Tuning a minibinder against a NodB homology domain protein

The target was a NodB homology domain-containing protein from the fungal family Plectosphaerellaceae.

Target sequence: MYTSTVLGLLALTATTLTAPTALHLRDSTPPFPARHRRAPALGQTLYSCVNPGQVALTYDDGPYTFTSSLLDVLDEEGVTATFFLTGSNFGREMTSDPWSAIVQRTYAAGHQIASHTYTHPDLSALTPAARAAEMAANDDAFRAILGFAPRYMRAPFLSCDAACAADMAALGFHIVDASIDTKDFEHNQYGTVPVAAAKFDAELGWDPAVDSAIVLAHDVHETTVSVLTRHMISTLRARGFRAVTVGECLGDSPDGWYKA

Starting 92-residue minibinder: RKRRFGDSDEEREEQFAEFIAKVWRLFERAGANPMDLSAALAFYYRAFEDDDLDEDELQEEVLAKMSPEERPLFERFVEVFNANKDKLAELD

Co-folded model of the target and the binder:
Amino acid sequence: MYTSTVLGLLALTATTLTAPTALHLRDSTPPFPARHRRAPALGQTLYSCVNPGQVALTYDDGPYTFTSSLLDVLDEEGVTATFFLTGSNFGREMTSDPWSAIVQRTYAAGHQIASHTYTHPDLSALTPAARAAEMAANDDAFRAILGFAPRYMRAPFLSCDAACAADMAALGFHIVDASIDTKDFEHNQYGTVPVAAAKFDAELGWDPAVDSAIVLAHDVHETTVSVLTRHMISTLRARGFRAVTVGECLGDSPDGWYKA
Amino acid sequence: RKRRFGDSDEEREEQFAEFIAKVWRLFERAGANPMDLSAALAFYYRAFEDDDLDEDELQEEVLAKMSPEERPLFERFVEVFNANKDKLAELD
């Protein structure tokens, strides 16, 4: 049980105020279209959006047992997100039922599909040939499920050194990191997920005219799906942001998100 | 009090998680709008990160770090908290 000392001190600083009422913004208002950007340069690790007022919610490591529930939440909220998917992880193959159907549903709902390697290794610890094999195996899995493969990837553990980045560029991948790491994987219990939510609220900017974020979470955790995601959407909307895919956040058209 | 949360990193994390969950429940029961809840969670997370300050220094540092956009939201969340603080013991 926490002492009341910290809370009592904060209560003593209260002064009357005029707080603006937060408005729910419709997810359709782009700020200024004259700043359309081309696809990001290959080999450049991408940490944040090019467009202000946008937040890209992203989910690593799926599809898995909570992914369908996440898709339900995102549909209810009217939000698109980006999914960095593994081919063979958690004792399942992405190409097998029910995972392949979940990947198809994710794409059909308008979310962006991206690659998270086939077996989730530390790419910096691999040889160039092993890195290429990981990415190619995942591309093959995506082609079997969707008929195409993604141009966007995120490295497991956010670990892509200079050699890895050069290899990803040579393979035609955009490398995505994050500007907000929720640490949901460290706070994956109902009693601890409020810490991840508070971290998100502390790190997201307050001014949609200049601020943006790419947000890392992991939908393999029940609490990310059932608590954190709705909270993040509620916060970003209250602050006047719009939730978008990584590709849109980076000024890339949907034609550029995928390859044959 | 010299430390707001526990002696070890693990103990610190556990006690903060319990605290922030109670703050969240308090604001939800108060019917706080999303902006006020978010401002409260953001404030307490920053306070958690800067746990080596005493209470007076923490208040001064928090106020000094606030942008002009954040200050009215902080004042609003404190108002909501004050109106509902008697309910915090019920959440134990």

The site comprised helical target residues from Pro194 to Ala202 and from Val227 to Arg239, with loop residues including Thr192 and Trp206. The starting binder also touched the target's N-terminal segment. All structures and outcomes were computed, and none was checked by experiment. Swaps always refer to the binder, while residues numbered above 92 belong to the target.

1. A42H/E70Y changed binder Ala42, which lay against target Asp201 and Ala202, and binder Glu70, which touched and hydrogen-bonded to Trp206. Predicted affinity increased greatly, and this mutant became the baseline, the design on which further swaps were made. His42 hydrogen-bonded to the Asp201 backbone and contacted Ala202 and Trp206, while Tyr70 made no lasting contact. The binder shifted, shedding some contacts with the N-terminal segment. Histidine's polar ring plausibly helped, although neither swap was tested alone.

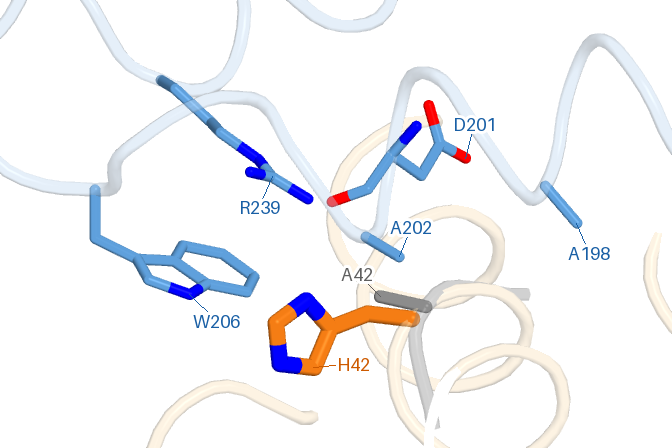
A42H near target Asp201, Ala202 and Trp206, with the old side chain gray, the new one orange and target residues blue. Each close-up shows one of several predicted models, with close polar atoms joined by dashes; the text goes by what most predictions agree on, which may be fewer bonds.

2. W24L/Y45F altered two binder aromatics: Trp24, which rested on target Pro194, Ala197, Val227 and His231, and Tyr45, which covered Ala198, Lys199 and Ala202. The modelled interface deteriorated severely. No reliable binding arrangement emerged, so the loss of tryptophan's broad ring or tyrosine's hydroxyl remained only possible causes.

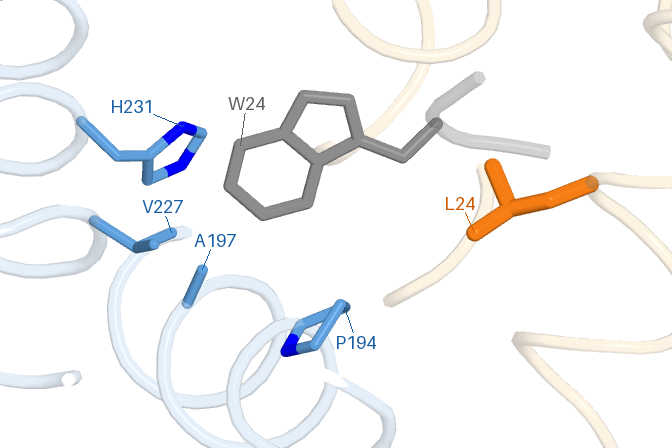
W24L overlaid on the baseline pose, with target Pro194, Ala197, Val227 and His231.

3. L37D/H42N replaced binder Leu37, which grazed target His231, and His42, the partner of the Asp201 backbone. The pair was predicted to destabilize the complex greatly, and the binder could not be placed with confidence. Asparagine may have lacked histidine's reach, or aspartate's charge may have been costly at the interface edge.

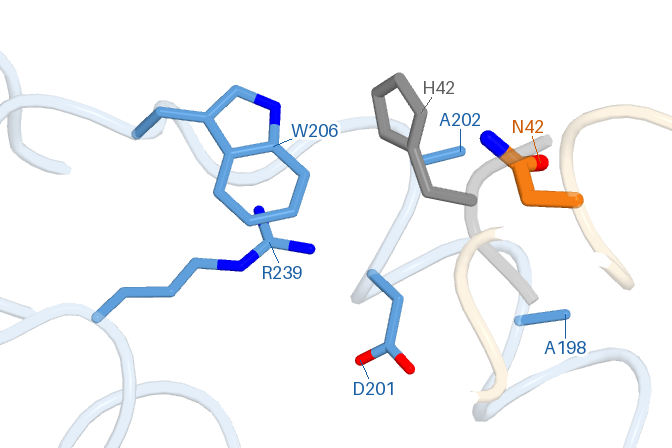
H42N overlaid on the baseline pose, near target Asp201, Ala202 and Trp206.

4. I20M/Y45Q exchanged binder Ile20, seated on target Pro194 and Ala198, and Tyr45, which also touched Ala198. Predicted affinity decreased sharply, and the binding geometry was uncertain. Flexible side chains perhaps covered this helix less well than a branched hydrocarbon and a flat ring.

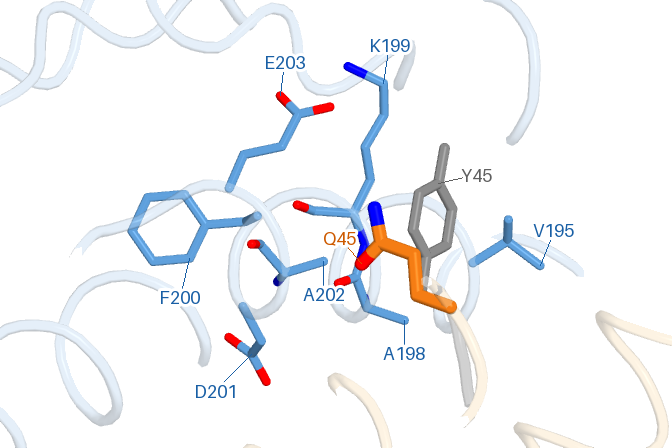
Y45Q overlaid on the baseline pose, beside target Ala198, Lys199 and Ala202.

5. L41M/K65S changed binder Leu41, in contact with target Ala198 and Asp201, and Lys65, which leaned on Trp206. This mutant was predicted to diminish binding. In a shifted pose, Met41 met Ala197 and Ala198, Ser65 had no steady partner, and binder Ala21 reached Pro194. Binder Ser38 and His42 both lost their hydrogen bonds to Asp201, which probably outweighed the new packing.

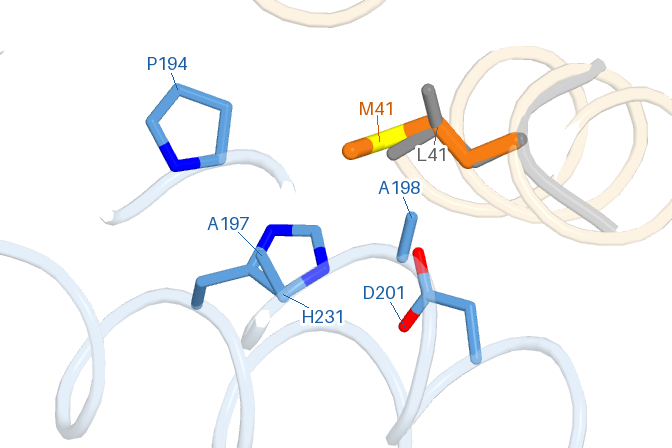
L41M near target Ala197, Ala198 and Asp201, with the old binder overlaid on the new pose.

6. I20W/Y45V enlarged binder Ile20, over target Pro194 and Ala198, and shortened Tyr45, over Ala198, Lys199 and Ala202. The modelled interface deteriorated markedly, leaving no trustworthy pose. Tryptophan may have crowded one spot while valine left the other uncovered.

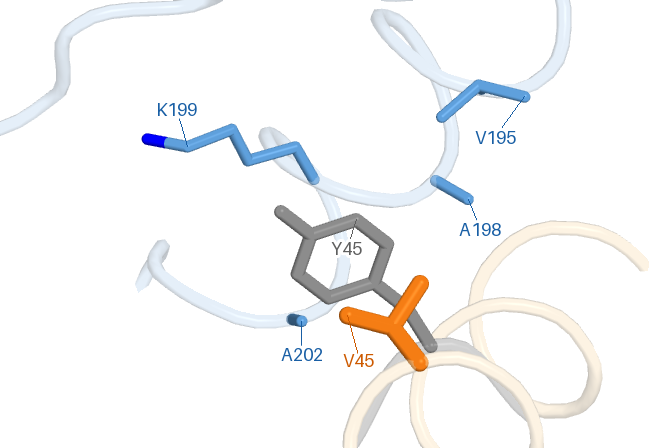
Y45V overlaid on the baseline pose, with target Val195, Ala198, Lys199 and Ala202.

7. E13A/M35E replaced binder Glu13, which brushed target His187, and Met35, which lay against Trp206, Ala238 and Arg239. A large decrease in predicted affinity followed. Ala13 made no stable contact and Glu35 kept only Ala238, while the binder moved and lost packing against Thr192, Val195 and Asp201. Despite the nearby arginine, this patch seemed to suit a nonpolar chain better than a carboxylate.

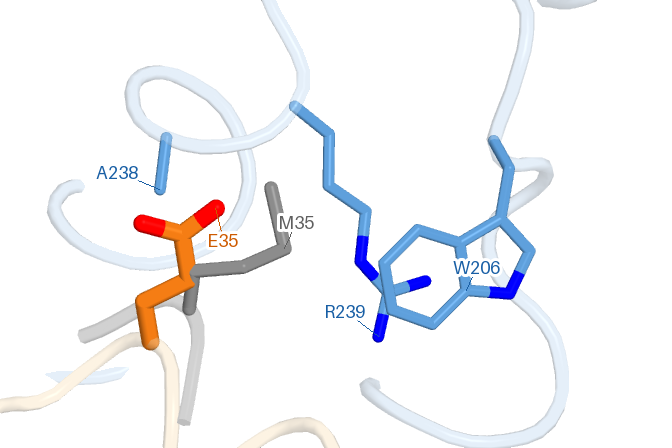
M35E beside target Trp206, Ala238 and Arg239.

8. H42F/Y45K altered binder His42, hydrogen-bonded to the target's Asp201 backbone, and Tyr45, spread across Ala198, Lys199 and Ala202. The swaps were predicted to diminish binding substantially. The pose changed, with Phe42 touching only Trp206 and Lys45 only Ala202. Phenylalanine could not supply histidine's hydrogen bond, and lysine may have been repelled by Lys199.

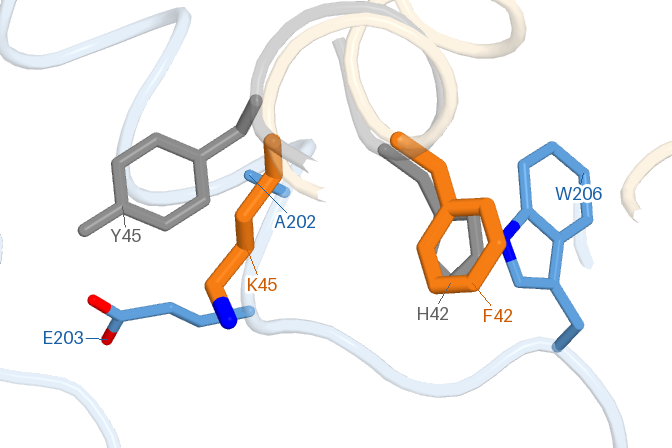
H42F/Y45K near target Ala202, Glu203 and Trp206, with the old binder overlaid on the new pose.

9. L37H/K65L changed binder Leu37, at the fringe of target His231, and Lys65, against Trp206. Predicted affinity decreased steeply. With no dependable pose, contacts could not explain the result.

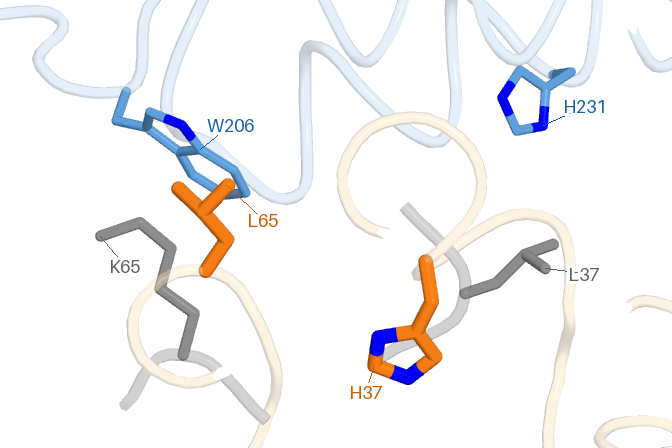
L37H/K65L overlaid on the baseline pose, with target Trp206 and His231.

10. W24L/S38N replaced binder Trp24, which bridged the target's Pro194 and His231 helices, and Ser38, which hydrogen-bonded to Asp201 and Arg239. The mutant was predicted to destabilize the complex strongly, and its placement was unresolved. A second setback involving Leu24 suggested that the large ring mattered, though another swap accompanied it each time.

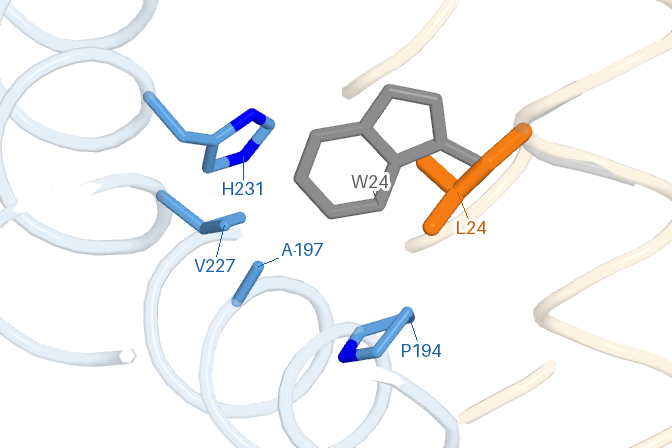
W24L overlaid on the baseline pose, facing target Pro194, Ala197, Val227 and His231.

11. P34I/L37Y exchanged binder Pro34, which sat against target Ser234, and Leu37, which skimmed His231. The modelled interface deteriorated greatly. The binder shifted, and neither new residue held a contact. Losing proline's rigidity or adding bulk may have disturbed how the binder's second helix met the target.

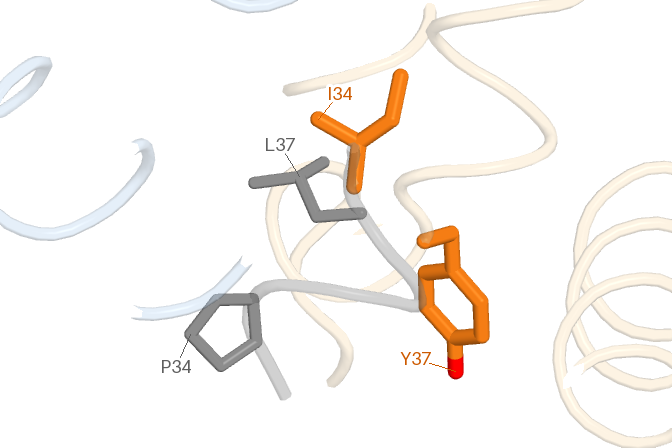
P34I/L37Y with the old binder overlaid on the new pose and no target residue near enough to draw.

12. A39L/K85P changed binder Ala39, which only just reached target Trp206, and Lys85, which had no regular target contact. The pair was predicted to boost binding and joined A42H/E70Y in the baseline. In an adjusted pose, Leu39 rested against Trp206 and binder Ala21 met Pro194, while Pro85 remained unengaged. Better nonpolar coverage of the tryptophan was a likely reason, although an indirect effect of proline could not be excluded.

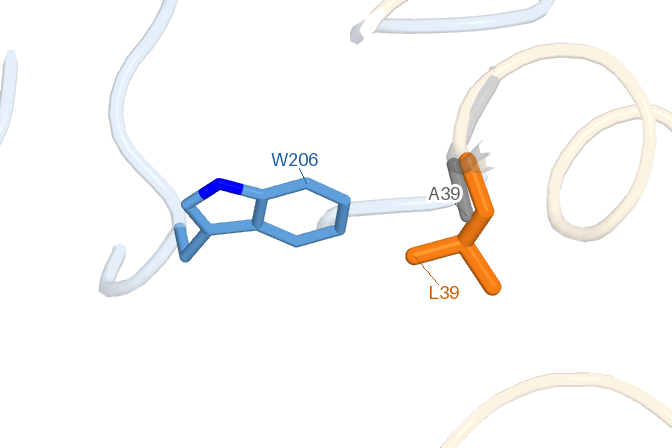
A39L beside target Trp206.

13. L37A/R46D altered binder Leu37, marginally in touch with target His231, and Arg46, which lay on Ala202. Against the new baseline, predicted affinity decreased. Ala37 had no steady contact, Asp46 scarcely reached Ala202, and binder His42 lost its hydrogen bond to the Asp201 backbone. A short acidic side chain may have been poorly suited to the neighborhood of Asp201 and Glu203.

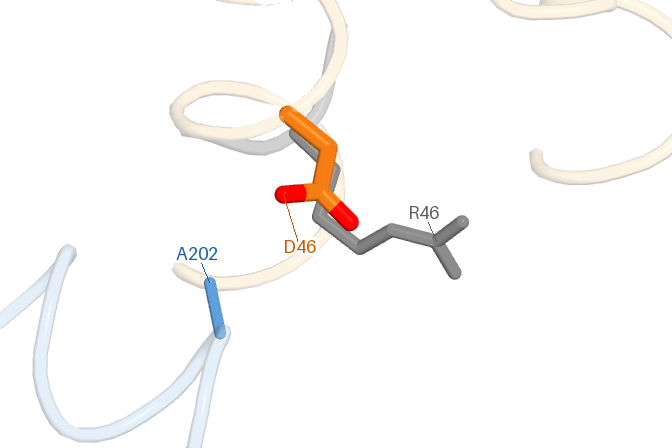
R46D beside target Ala202.

14. S38R/H42W enlarged binder Ser38, hydrogen-bonded to target Asp201 and Arg239, and His42, bonded to the Asp201 backbone. These swaps were predicted to diminish binding drastically, and no convincing pose was found. Crowding was a plausible cause, perhaps compounded by repulsion between the new arginine and Arg239.

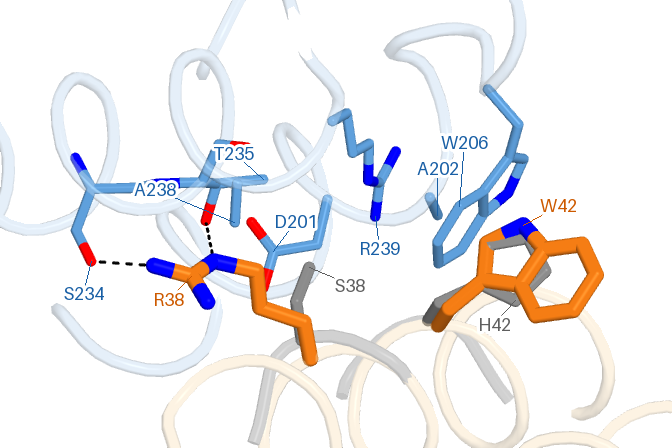
S38R/H42W among target Asp201, Ala202, Trp206 and Arg239.

15. I20R/S38G replaced binder Ile20, by now against target Pro194, Val195 and Ala198, and Ser38, the link to Asp201 and Arg239. The modelled interface deteriorated sharply, and the binder's position was uncertain. Arginine probably brought charge onto a nonpolar patch, while glycine removed a hydroxyl and may have loosened the helix.

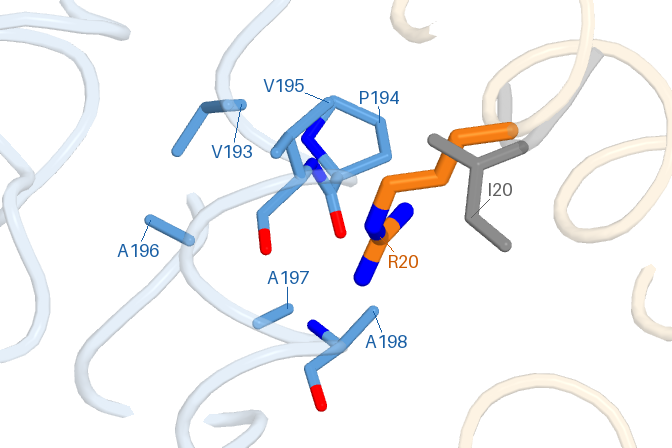
I20R overlaid on the baseline pose, near target Pro194, Val195 and Ala198.

The best design was mutant 12, carrying A39L/A42H/E70Y/K85P, with a confidently modelled interface and predicted affinity far above that of the start.

Final sequence: RKRRFGDSDEEREEQFAEFIAKVWRLFERAGANPMDLSLALHFYYRAFEDDDLDEDELQEEVLAKMSPEYRPLFERFVEVFNANPDKLAELD

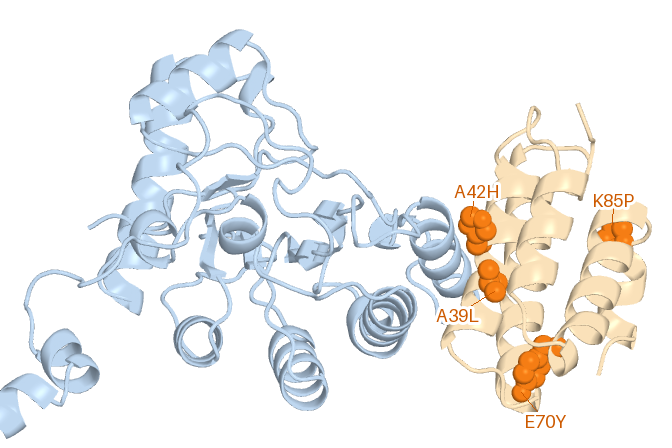
The final complex, with the target pale blue, the binder pale orange and side chains that differ from the start as orange spheres.

The predictions favored an interface carried by the binder's first two helices, with the target's N-terminal segment no longer involved. On the first helix, they preferred a branched nonpolar Ile20 over target Pro194, Val195 and Ala198, and a broad aromatic Trp24 spanning the two target helices. Binder Phe16, Ala17 and Ala21 added packing nearby.

On the second helix, they favored a small hydroxyl at Ser38 for target Asp201 and Arg239, and a hydrogen-bonding ring at His42 for the Asp201 backbone. Around this polar center, nonpolar binder Met35 and Leu39 covered Trp206, Leu41 and aromatic Tyr45 covered Ala198, and Pro34 and Arg46 lined the edges.

Because swaps came in pairs, each preference remained an inference. Within that limit, the predictions argued against charge at binder positions 20 and 35, an acid at 46, a smaller residue at 24, and replacing Tyr45 or even the lightly engaged Leu37. They also consistently disfavored mutants that disturbed the hydrogen bonds from binder Ser38 and His42 to target Asp201.